# Mutations at the interface between an antibody Fv and Darcynin 1

The site on Darcynin 1 posed a problem of mixed chemistry. Its helices, strands and loops placed aromatic and aliphatic side chains among acidic and basic ones, so a binder had to cover nonpolar surface while finding partners for the polar groups it shielded from water. The binder was an antibody Fv, made of heavy-chain (VH) and light-chain (VL) variable domains. All structures and binding outcomes described here were computed, not measured.

Target sequence: MITVFVLLKTTREWLRLERSERNRIADTVLSTVLPDNKVTLRMFDAEAFTTKCTDVAMFEAEDMESFYFAIERLRDSELITKPYFEMVDIIPSLENGYKAFEKAS

Starting Fv: VH: EVQLVQSGAEVKKPGSSVKVSCKASGGTNLNSEISWVRQAPGQGLEWMGVIKYFRMITDYAQKFQGRVTITADESTSTAYMELSSLRSEDTAVYYCARLDMNFFLYEFDYWGQGTLVTVSS VL: NFMLTQPHSVSESPGKTVTISCTRSSGLFRWYEHQWYQQRPGSAPTTVIYRGNEKSSGVPDRFSGSIDSSSNSASLTISGLKTEDEADYYCQSNYILDNDVVFGGGTKLTVL

Backbone model:
């Protein structure tokens, strides 16, 4: 199980869409990016805390290959290619990494 | 312990406006948000909109866009919902609630006691 | 927008188990979070389940939530039914890229 935080920022193209169209696009993109249960996604609203991004996408994946396939599907989706969102950063993380290191030492 | 206390019942004429208050007590709410939900007599729950106290970011349900205004006063921890151009179908109990749409910051969800607004001709 | 469909009413005897269903019309439940609320007559709603299966503070262990991906439905299950469980129950879900909140039509639970 790996956790990857993807920082996203909305574009003016996204903000000009009607709400119903934004929601339809979300359903379509999620069906493409998450075709099975190997990868899950939670979204966090960051707009109120920083100017660097508007959203944080937390991906949890069985392994790096499952994440890599999900992120490639996302990069190819209209969410990124129109663009509706810009991918600002991709931050892989290990939960309790320092504790695991101490245990192995 | 957080409690949401709302203003009292109101009787209004068609075409007027109503402003309902919702005071949060017992906590610090730096990233607090308040949603407004109404319930017409014998009907289900209907979400109206939300205010996020940080930067006063608001978002409204499409149905109420243009008639609802949600505001807040950080200094008193009080949110307000104003509904204009009232009609008889706006007769309902209006709730403020902390609907945690991202349960990351707080592991709790509170509802105010409700405010009955009656619109009669 | 999507709709959440619930049965209008369900009933069951004290001590038995009841399941209240909630079906989402578009998008999968597994993509989005959902909540369950209880509303007794004359009272404000209270949260009983959040994020699909987490119990709110003070909610008895006999309350549980689940998702059935094959039917794209969520369920609230109440075992060991008590007369105090008699209430209206609402499911609620959202969209992930917008703040929209949708409630189901509600289910009246009668404990006979």
């Amino acid at each position: 199980m790996i956790t990857v935080f993807v920082l996203l920022k909305t574009t003016r193209e996204w903000l000009r869409l009607e709400r119903s169209e934004r929601n339809r696009i979300a359903d379509t993109v999620l069906s493409t990016v998450l075709p099975d249960n190997k990868v899950t996604l939670r979204m966090f609203d960051a707009e109120a805390f920083t100017t660097k991004c508007t959203d944080v996408a937390m991906f949890e994946a069985e392994d790096m290959e499952s994440f890599y396939f999900a992120i490639e599907r996302l990069r190819d989706s209209e969410l990124i290619t129109k663009p509706y969102f810009e991918m600002v950063d991709i931050i892989p993380s290990l939960e309790n990494g320092y504790k695991a290191f101490e245990k192995a030492s | 312990e957080v409690q949401l206390v709302q203003s009292g019942a109101e009787v209004k004429k068609p075409g007027s406006s109503v402003k309902v208050s919702c005071k949060a007590s017992g906590g610090t709410n730096l990233n607090s948000e308040i949603s407004w939900v109404r319930q017409a007599p014998g009907q289900g729950l209907e979400w109206m909109g939300v205010i996020k106290y940080f930067r006063m970011i608001t978002d409204y349900a499409q149905k109420f866009q243009g008639r609802v205004t949600i505001t807040a006063d950080e200094s008193t921890s009080t949110a307000y919902m104003e509904l204009s151009s009232l009609r008889s179908e706006d007769t309902a109990v209006y709730y403020c609630a902390r609907l945690d749409m991202n349960f990351f910051l707080y592991e709790f969800d509170y509802w105010g006691q409700g405010t009955l607004v009656t619109v009669s001709s | 927008n999507f709709m959440l469909t619930q049965p209008h009413s369900v009933s069951e005897s004290p001590g038995k188990t009841v399941t209240i269903s909630c079906t989402r019309s578009s998008g999968l439940f597994r993509w989005y979070e959902h909540q369950w609320y209880q509303q007794r007559p004359g009272s404000a709603p209270t949260t009983v389940i959040y994020r699909g299966n987490e119990k709110s503070s003070g909610v008895p262990d006999r309350f549980s939530g689940s998702i059935d991906s094959s039917s794209n439905s969520a369920s609230l299950t109440i075992s060991g039914l008590k007369t105090e469980d008699e209430a209206d129950y609402y499911c609620q879900s959202n969209y992930i890229l917008d703040n929209d909140v949708v409630f189901g039509g509600g289910t009246k639970l009668t404990v006979l």

Residues are numbered sequentially along each chain, not by an antibody convention. Binder residues are marked VH or VL, and unmarked residues belong to the target. Each candidate was made from, and compared with, the parent sequence, meaning the best design up to that point.

## CDR-L3 and the nonpolar surface around Trp14

The first candidate carried VL Leu97→Phe, at a position where leucine lay against Trp14 and Ala26 of the target. Judged against the parent sequence, the mutation was predicted to confer improved binding, and it was carried forward. Phenylalanine kept those contacts and also reached Met43, Leu79 and Phe85, while neighbouring VL Asp98 gained a hydrogen bond to Asn23. The larger ring probably filled a hydrophobic recess that leucine had only partly occupied.

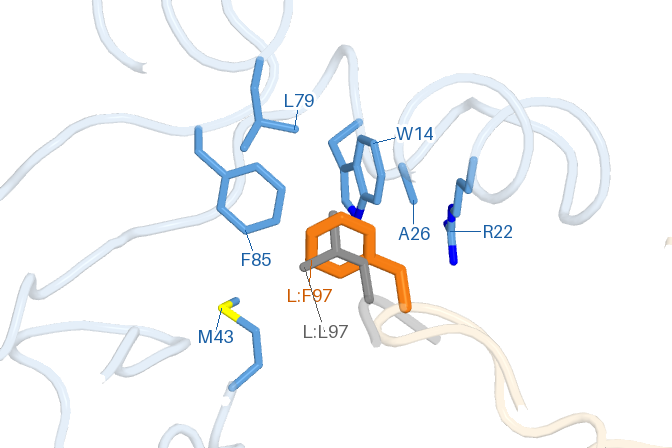
VL Leu97→Phe is shown with the old side chain in gray, the new one in orange, and target Trp14, Arg22, Ala26, Met43, Leu79 and Phe85 in blue. Each close-up shows one of several predicted models, with close polar atoms joined by dashes; the text counts only contacts that most of the models share.

## CDR-L1 and the Leu34–Asn37 loop

The next candidate combined VL Arg30→Tyr with VL Ile96→Met. The arginine hydrogen-bonded to the backbone of Leu34, Pro35 and Asp36 and rested against Asp36, while the isoleucine touched Leu30 and Met43. When binding was modelled, the result was a large loss relative to the parent sequence. The Fv could not be placed reliably on the target, so new contacts could not be read, and this candidate alone did not separate the two mutations.

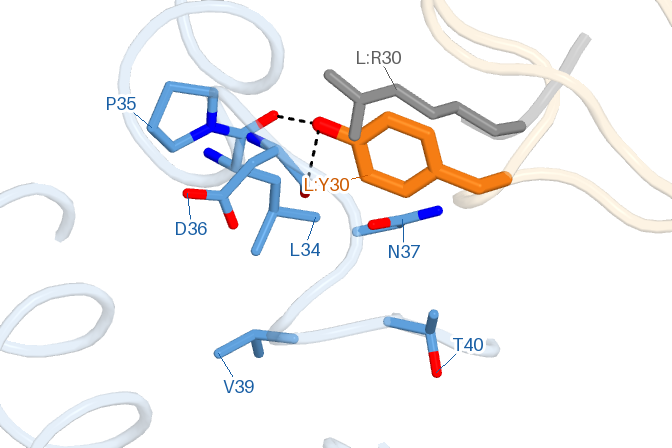
VL Arg30→Tyr is shown with target Leu34, Pro35, Asp36, Asn37, Val39 and Thr40.

VH Arg55→Tyr was then paired with VL Arg30→Asn. The VH arginine, in CDR-H2, only grazed Glu47, whereas the VL arginine bonded to the backbone from Leu34 to Asp36. In this variant, the binder's predicted hold on the target was much weaker. No dependable structure of the complex emerged, and either mutation could have contributed.

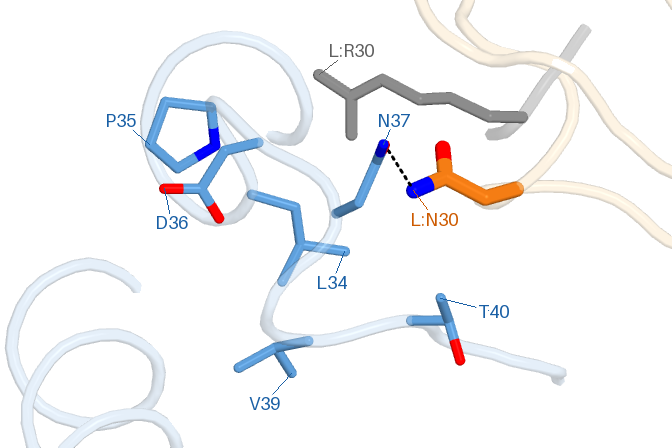
VL Arg30→Asn is shown beside target Leu34 to Asn37, Val39 and Thr40.

Another candidate joined VL Arg30→Ile to VL Phe97→Met, replacing both the arginine on the loop backbone and the ring among Trp14, Ala26, Met43, Leu79 and Phe85. With these mutations made, binding was expected to be far poorer, and the binding geometry was uncertain. An isoleucine side chain cannot donate hydrogen bonds and methionine lacks a broad aromatic face, so both sites may have suffered.

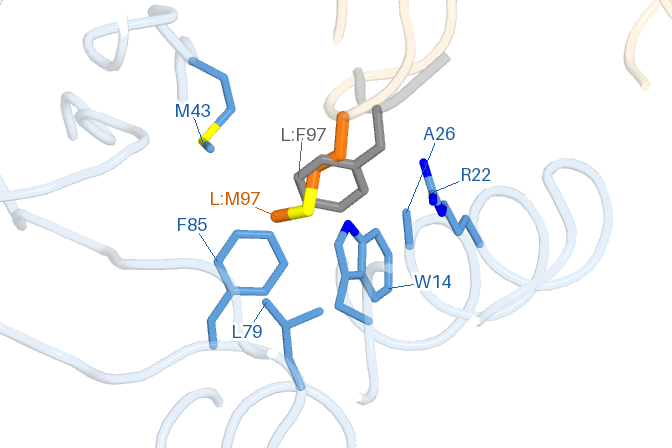
VL Phe97→Met is shown among target Trp14, Arg22, Ala26, Met43, Leu79 and Phe85.

VL Arg30→Asn returned alongside VL Asp100→Glu. In the parent sequence, the arginine engaged the Leu34–Asp36 backbone and the aspartate formed a salt bridge with Arg19. The pair was predicted to leave the binder much less able to bind the target. VL Glu100 preserved the salt bridge, but VL Asn30 hydrogen-bonded to Asn37 in place of the former backbone partners. This suggested the loop as the source of the loss, although neither mutation was isolated.

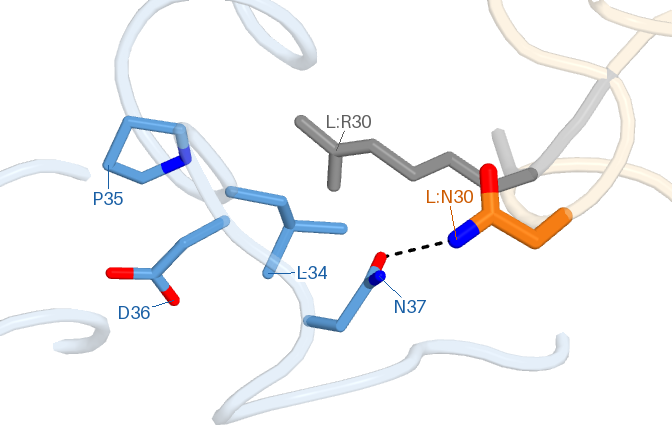
VL Arg30→Asn is shown with target Leu34, Pro35, Asp36 and Asn37.

VL Arg30→Gln was tested alone, putting a neutral amide where arginine had met the Leu34–Asp36 backbone. Compared with the parent sequence, it conferred greatly diminished binding in the prediction. Glutamine merely brushed Asp36 and Asn37. VL Trp31 gained a hydrogen bond to the Leu34 backbone, and VH Asn102 lost its contact with Phe44. Polarity alone therefore seemed insufficient. Arginine's reach and its guanidinium group, which can donate to several carbonyls at once, probably suited this loop, as did a positive charge near Asp36.

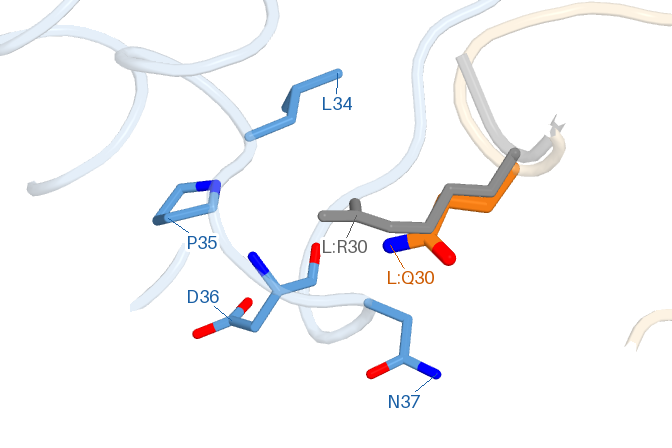
VL Arg30→Gln is shown beside the target loop from Leu34 to Asn37.

VH Asn102→Lys was combined with VL Arg30→Trp, altering a CDR-H3 residue that lay against Phe44 as well as the arginine bonded to the loop. The computed result for binding was a large loss relative to the parent sequence, with no trustworthy placement of the Fv. An indole is unlikely to reproduce arginine's hydrogen bonding, though the lysine may also have played a part.

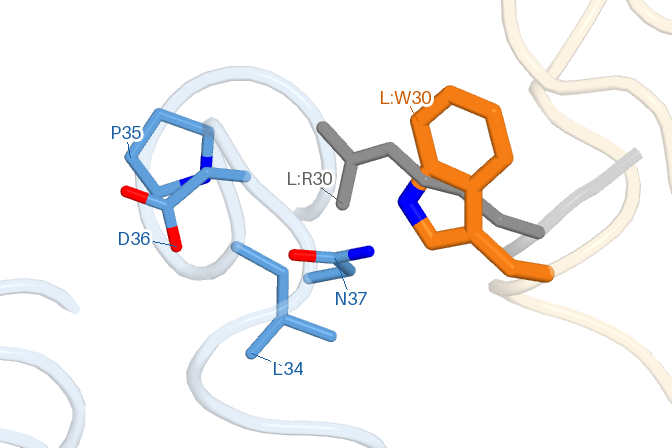
VL Arg30→Trp is shown with target Leu34, Pro35, Asp36 and Asn37.

## The helical face from Arg19 to Ser31 and its surroundings

The following candidate carried VH Arg55→Glu and VL Asp98→Ser. The arginine made only marginal contact with Glu47, while the aspartate formed a salt bridge with Arg19 and a hydrogen bond with Asn23. In this variant the modelled hold on the target was stronger, and both mutations joined VL Phe97 in the parent sequence.

VL Ser98 lay against Arg19 and kept the bond to Asn23, and VH Glu55 scarcely reached Ala48. Elsewhere, VL Asp100 gained a hydrogen bond to Asn23 and VH Asn102 lost contact with Phe44. The lost salt bridge may have been dispensable because Arg19 had other acidic partners, but the contacts did not clearly explain the gain, and neither mutation could be credited alone.

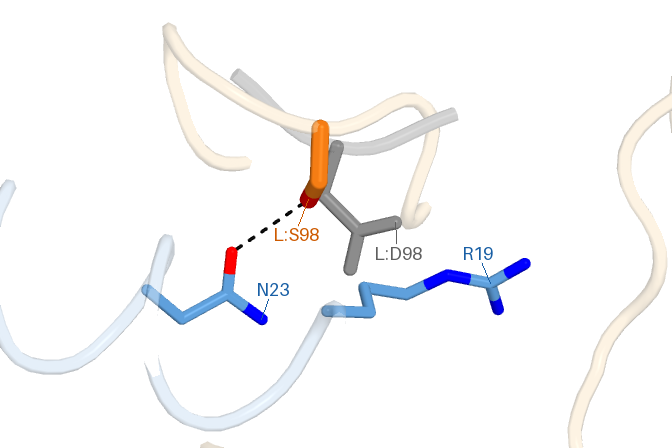
VL Asp98→Ser is shown with target Arg19 and Asn23.

VL Trp31→Asn replaced an indole that lay across Asp27, Leu30 and Ser31. With this mutation, binding was expected to be poorer. Asparagine touched Leu30 and Leu34 and hydrogen-bonded to the Leu30 backbone. VL Leu28 gained contact with Ser31 and VL Ile96 with Leu41, but VL Tyr32 lost its hydrogen bond to the Asp27 backbone. The new contacts apparently did not make up for that bond and for the ring's broad coverage of the helix.

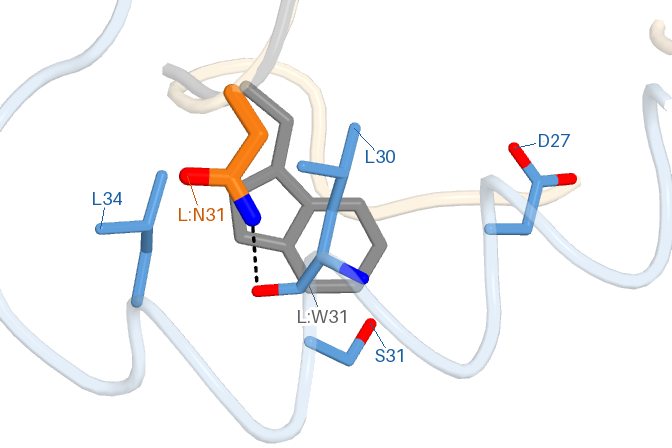
VL Trp31→Asn is shown with target Asp27, Leu30, Ser31 and Leu34.

VH Phe54→Ile came together with VL Asp100→Glu. The phenylalanine touched Ala48, and the aspartate lay against Arg19, formed a salt bridge with it and hydrogen-bonded to Asn23. The variant was predicted to leave the binder about as able to bind as before, and it was not adopted. VH Ile54 contacted Ala48 and Phe49, while VL Glu100 kept Arg19 but lost Asn23. VL Ser98 also lost its contacts with Arg19 and Asn23, whereas VL Ser26 and VL Tyr95 gained hydrogen bonds to Asp27. These gains and losses may have roughly cancelled.

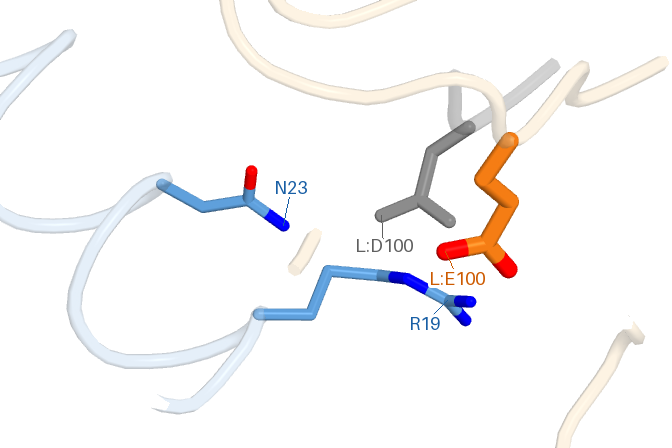
VL Asp100→Glu is shown beside target Arg19 and Asn23.

The adjacent mutations VL Arg30→Asn and VL Trp31→His changed both the arginine on the Leu34–Asp36 backbone and the indole over Asp27, Leu30 and Ser31. Judged against the parent sequence, they conferred sharply diminished predicted binding. The arrangement of the complex was unresolved, but the loss agreed with the earlier single mutations at these positions.

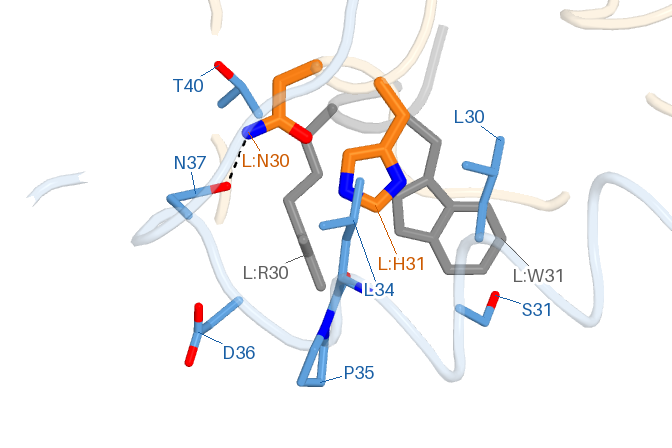
VL Arg30→Asn and VL Trp31→His are shown with target Leu30, Ser31, Leu34 to Asn37, and Thr40.

In CDR-L3, VL Phe97→Tyr was paired with the reversion VL Ser98→Asp. In the current parent sequence, the phenylalanine touched Trp14, Ala26, Leu79 and Phe85, and the serine met Arg19 and Asn23. When binding was computed, the result was a large loss, and no reliable complex was obtained. Aspartate had already been tolerated beside VL Phe97, so the cost of burying a tyrosine hydroxyl among nonpolar residues was a plausible cause, though tyrosine was not tested alone.

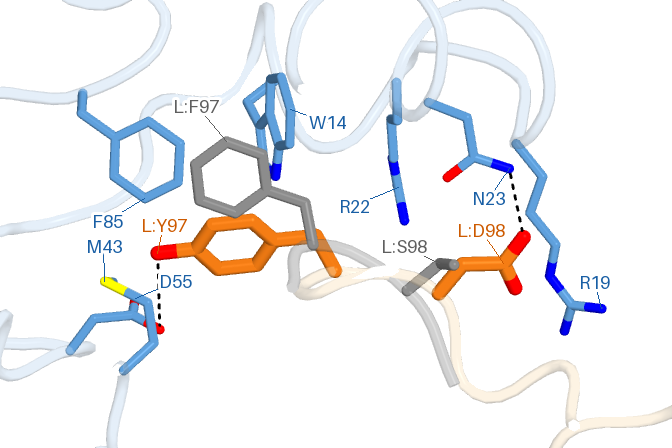
VL Phe97→Tyr and VL Ser98→Asp are shown with target Trp14, Arg19, Arg22, Asn23, Met43, Asp55 and Phe85.

VL Ile96→Met was next made by itself, at the position touching Leu30 and Met43. The binder's predicted hold on the target was essentially unchanged, and the parent sequence was retained. Methionine kept those contacts and extended to Leu41, while VL Phe97 lost contact with Phe85. The position seemed to accept either hydrophobic side chain, which suggested that VL Arg30→Tyr had driven the loss when those two mutations were combined.

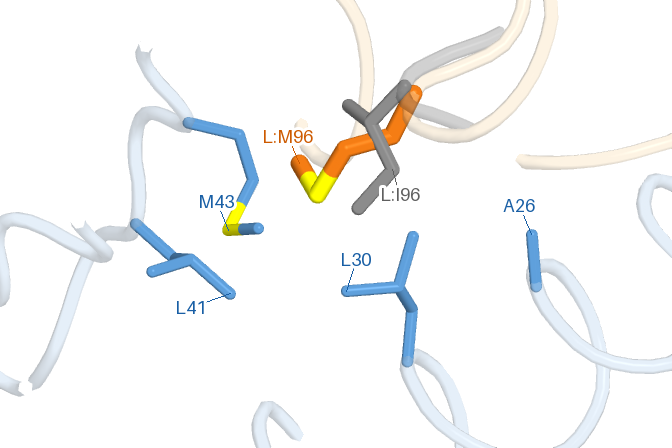
VL Ile96→Met is shown among target Ala26, Leu30, Leu41 and Met43.

VH Asp109→Phe was combined with VL Trp31→Asn. The CDR-H3 aspartate had no persistent contact with the target, whereas the tryptophan covered Asp27, Leu30 and Ser31. With both mutations made, binding was expected to be far poorer. VL Asn31 met Leu30 and Leu34 as before, and VH Phe109 found no lasting target partner. VL Arg24 gained a salt bridge with Asp27, and VL Arg30 a hydrogen bond to Asn37. The loss exceeded that of VL Trp31→Asn alone, implying a further cost from the VH mutation. Target contacts did not explain that cost, which might have arisen within the Fv.

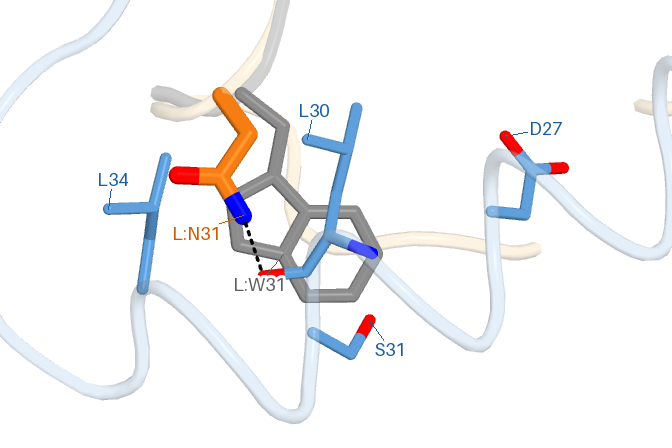
VL Trp31→Asn is shown beside target Asp27, Leu30, Ser31 and Leu34.

## CDR-H2 and the Glu47–Phe49 loop

VH Phe54→Tyr was introduced with VH Ile57→Lys. The phenylalanine rested on Ala48, and the isoleucine made no consistent target contact. This variant was predicted to leave the binder better able to bind the target, and both mutations were kept. VH Tyr54 lay against Phe49, and VH Lys57 formed a salt bridge with Glu47. Aromatic packing and charge pairing may each have helped, but their contributions were not separated.

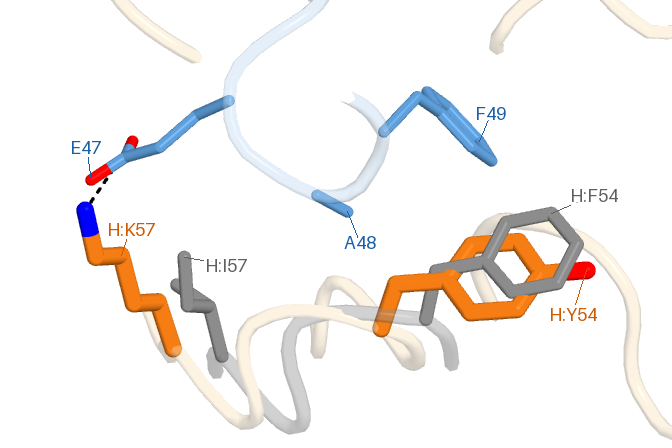
VH Phe54→Tyr and VH Ile57→Lys are shown with target Glu47, Ala48 and Phe49.

## The interface as a whole

That candidate was the best overall. It differed from the starting Fv by VH Phe54→Tyr, VH Arg55→Glu, VH Ile57→Lys, VL Leu97→Phe and VL Asp98→Ser. Its predicted binding was far better than that of the starting Fv, and its interface was modelled with confidence.

Final Fv: VH: EVQLVQSGAEVKKPGSSVKVSCKASGGTNLNSEISWVRQAPGQGLEWMGVIKYYEMKTDYAQKFQGRVTITADESTSTAYMELSSLRSEDTAVYYCARLDMNFFLYEFDYWGQGTLVTVSS VL: NFMLTQPHSVSESPGKTVTISCTRSSGLFRWYEHQWYQQRPGSAPTTVIYRGNEKSSGVPDRFSGSIDSSSNSASLTISGLKTEDEADYYCQSNYIFSNDVVFGGGTKLTVL

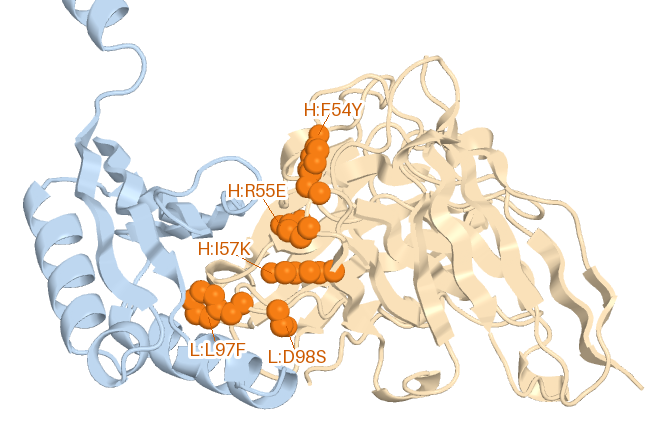
The final complex is shown with the target in pale blue, the binder in pale orange, and the side chains that differ from the start as orange spheres.

The predictions favored an interface carried by VL positions 30, 31 and 97. They called for arginine at VL 30 to hydrogen-bond to the Leu34–Asp36 backbone, tryptophan at VL 31 to cover the adjoining helix, and phenylalanine at VL 97 to fill the nonpolar recess around Trp14. VL 96 accepted either isoleucine or methionine against Leu30 and Met43.

Around this core, the favored design paired charges, with VH Asp59 and VL Asp100 meeting Arg19, VL Glu33 meeting Arg42, VH Lys52 meeting Asp45 and VH Lys57 meeting Glu47. None of these bridges was tested in isolation. VH Lys57 was favored only in company with VH Tyr54, and VL Ser98 only with VH Glu55. Charge matching also remained imperfect, since VH Glu55 lay near Asp45 and Glu47, and VL Arg51 near Arg42.

Above all, the predictions argued against replacing VL Arg30, as every candidate lacking it fared far worse. They also disfavored shrinking VL Trp31 and, on the weaker evidence of paired mutations, placing tyrosine or methionine at VL 97 or phenylalanine at VH 109.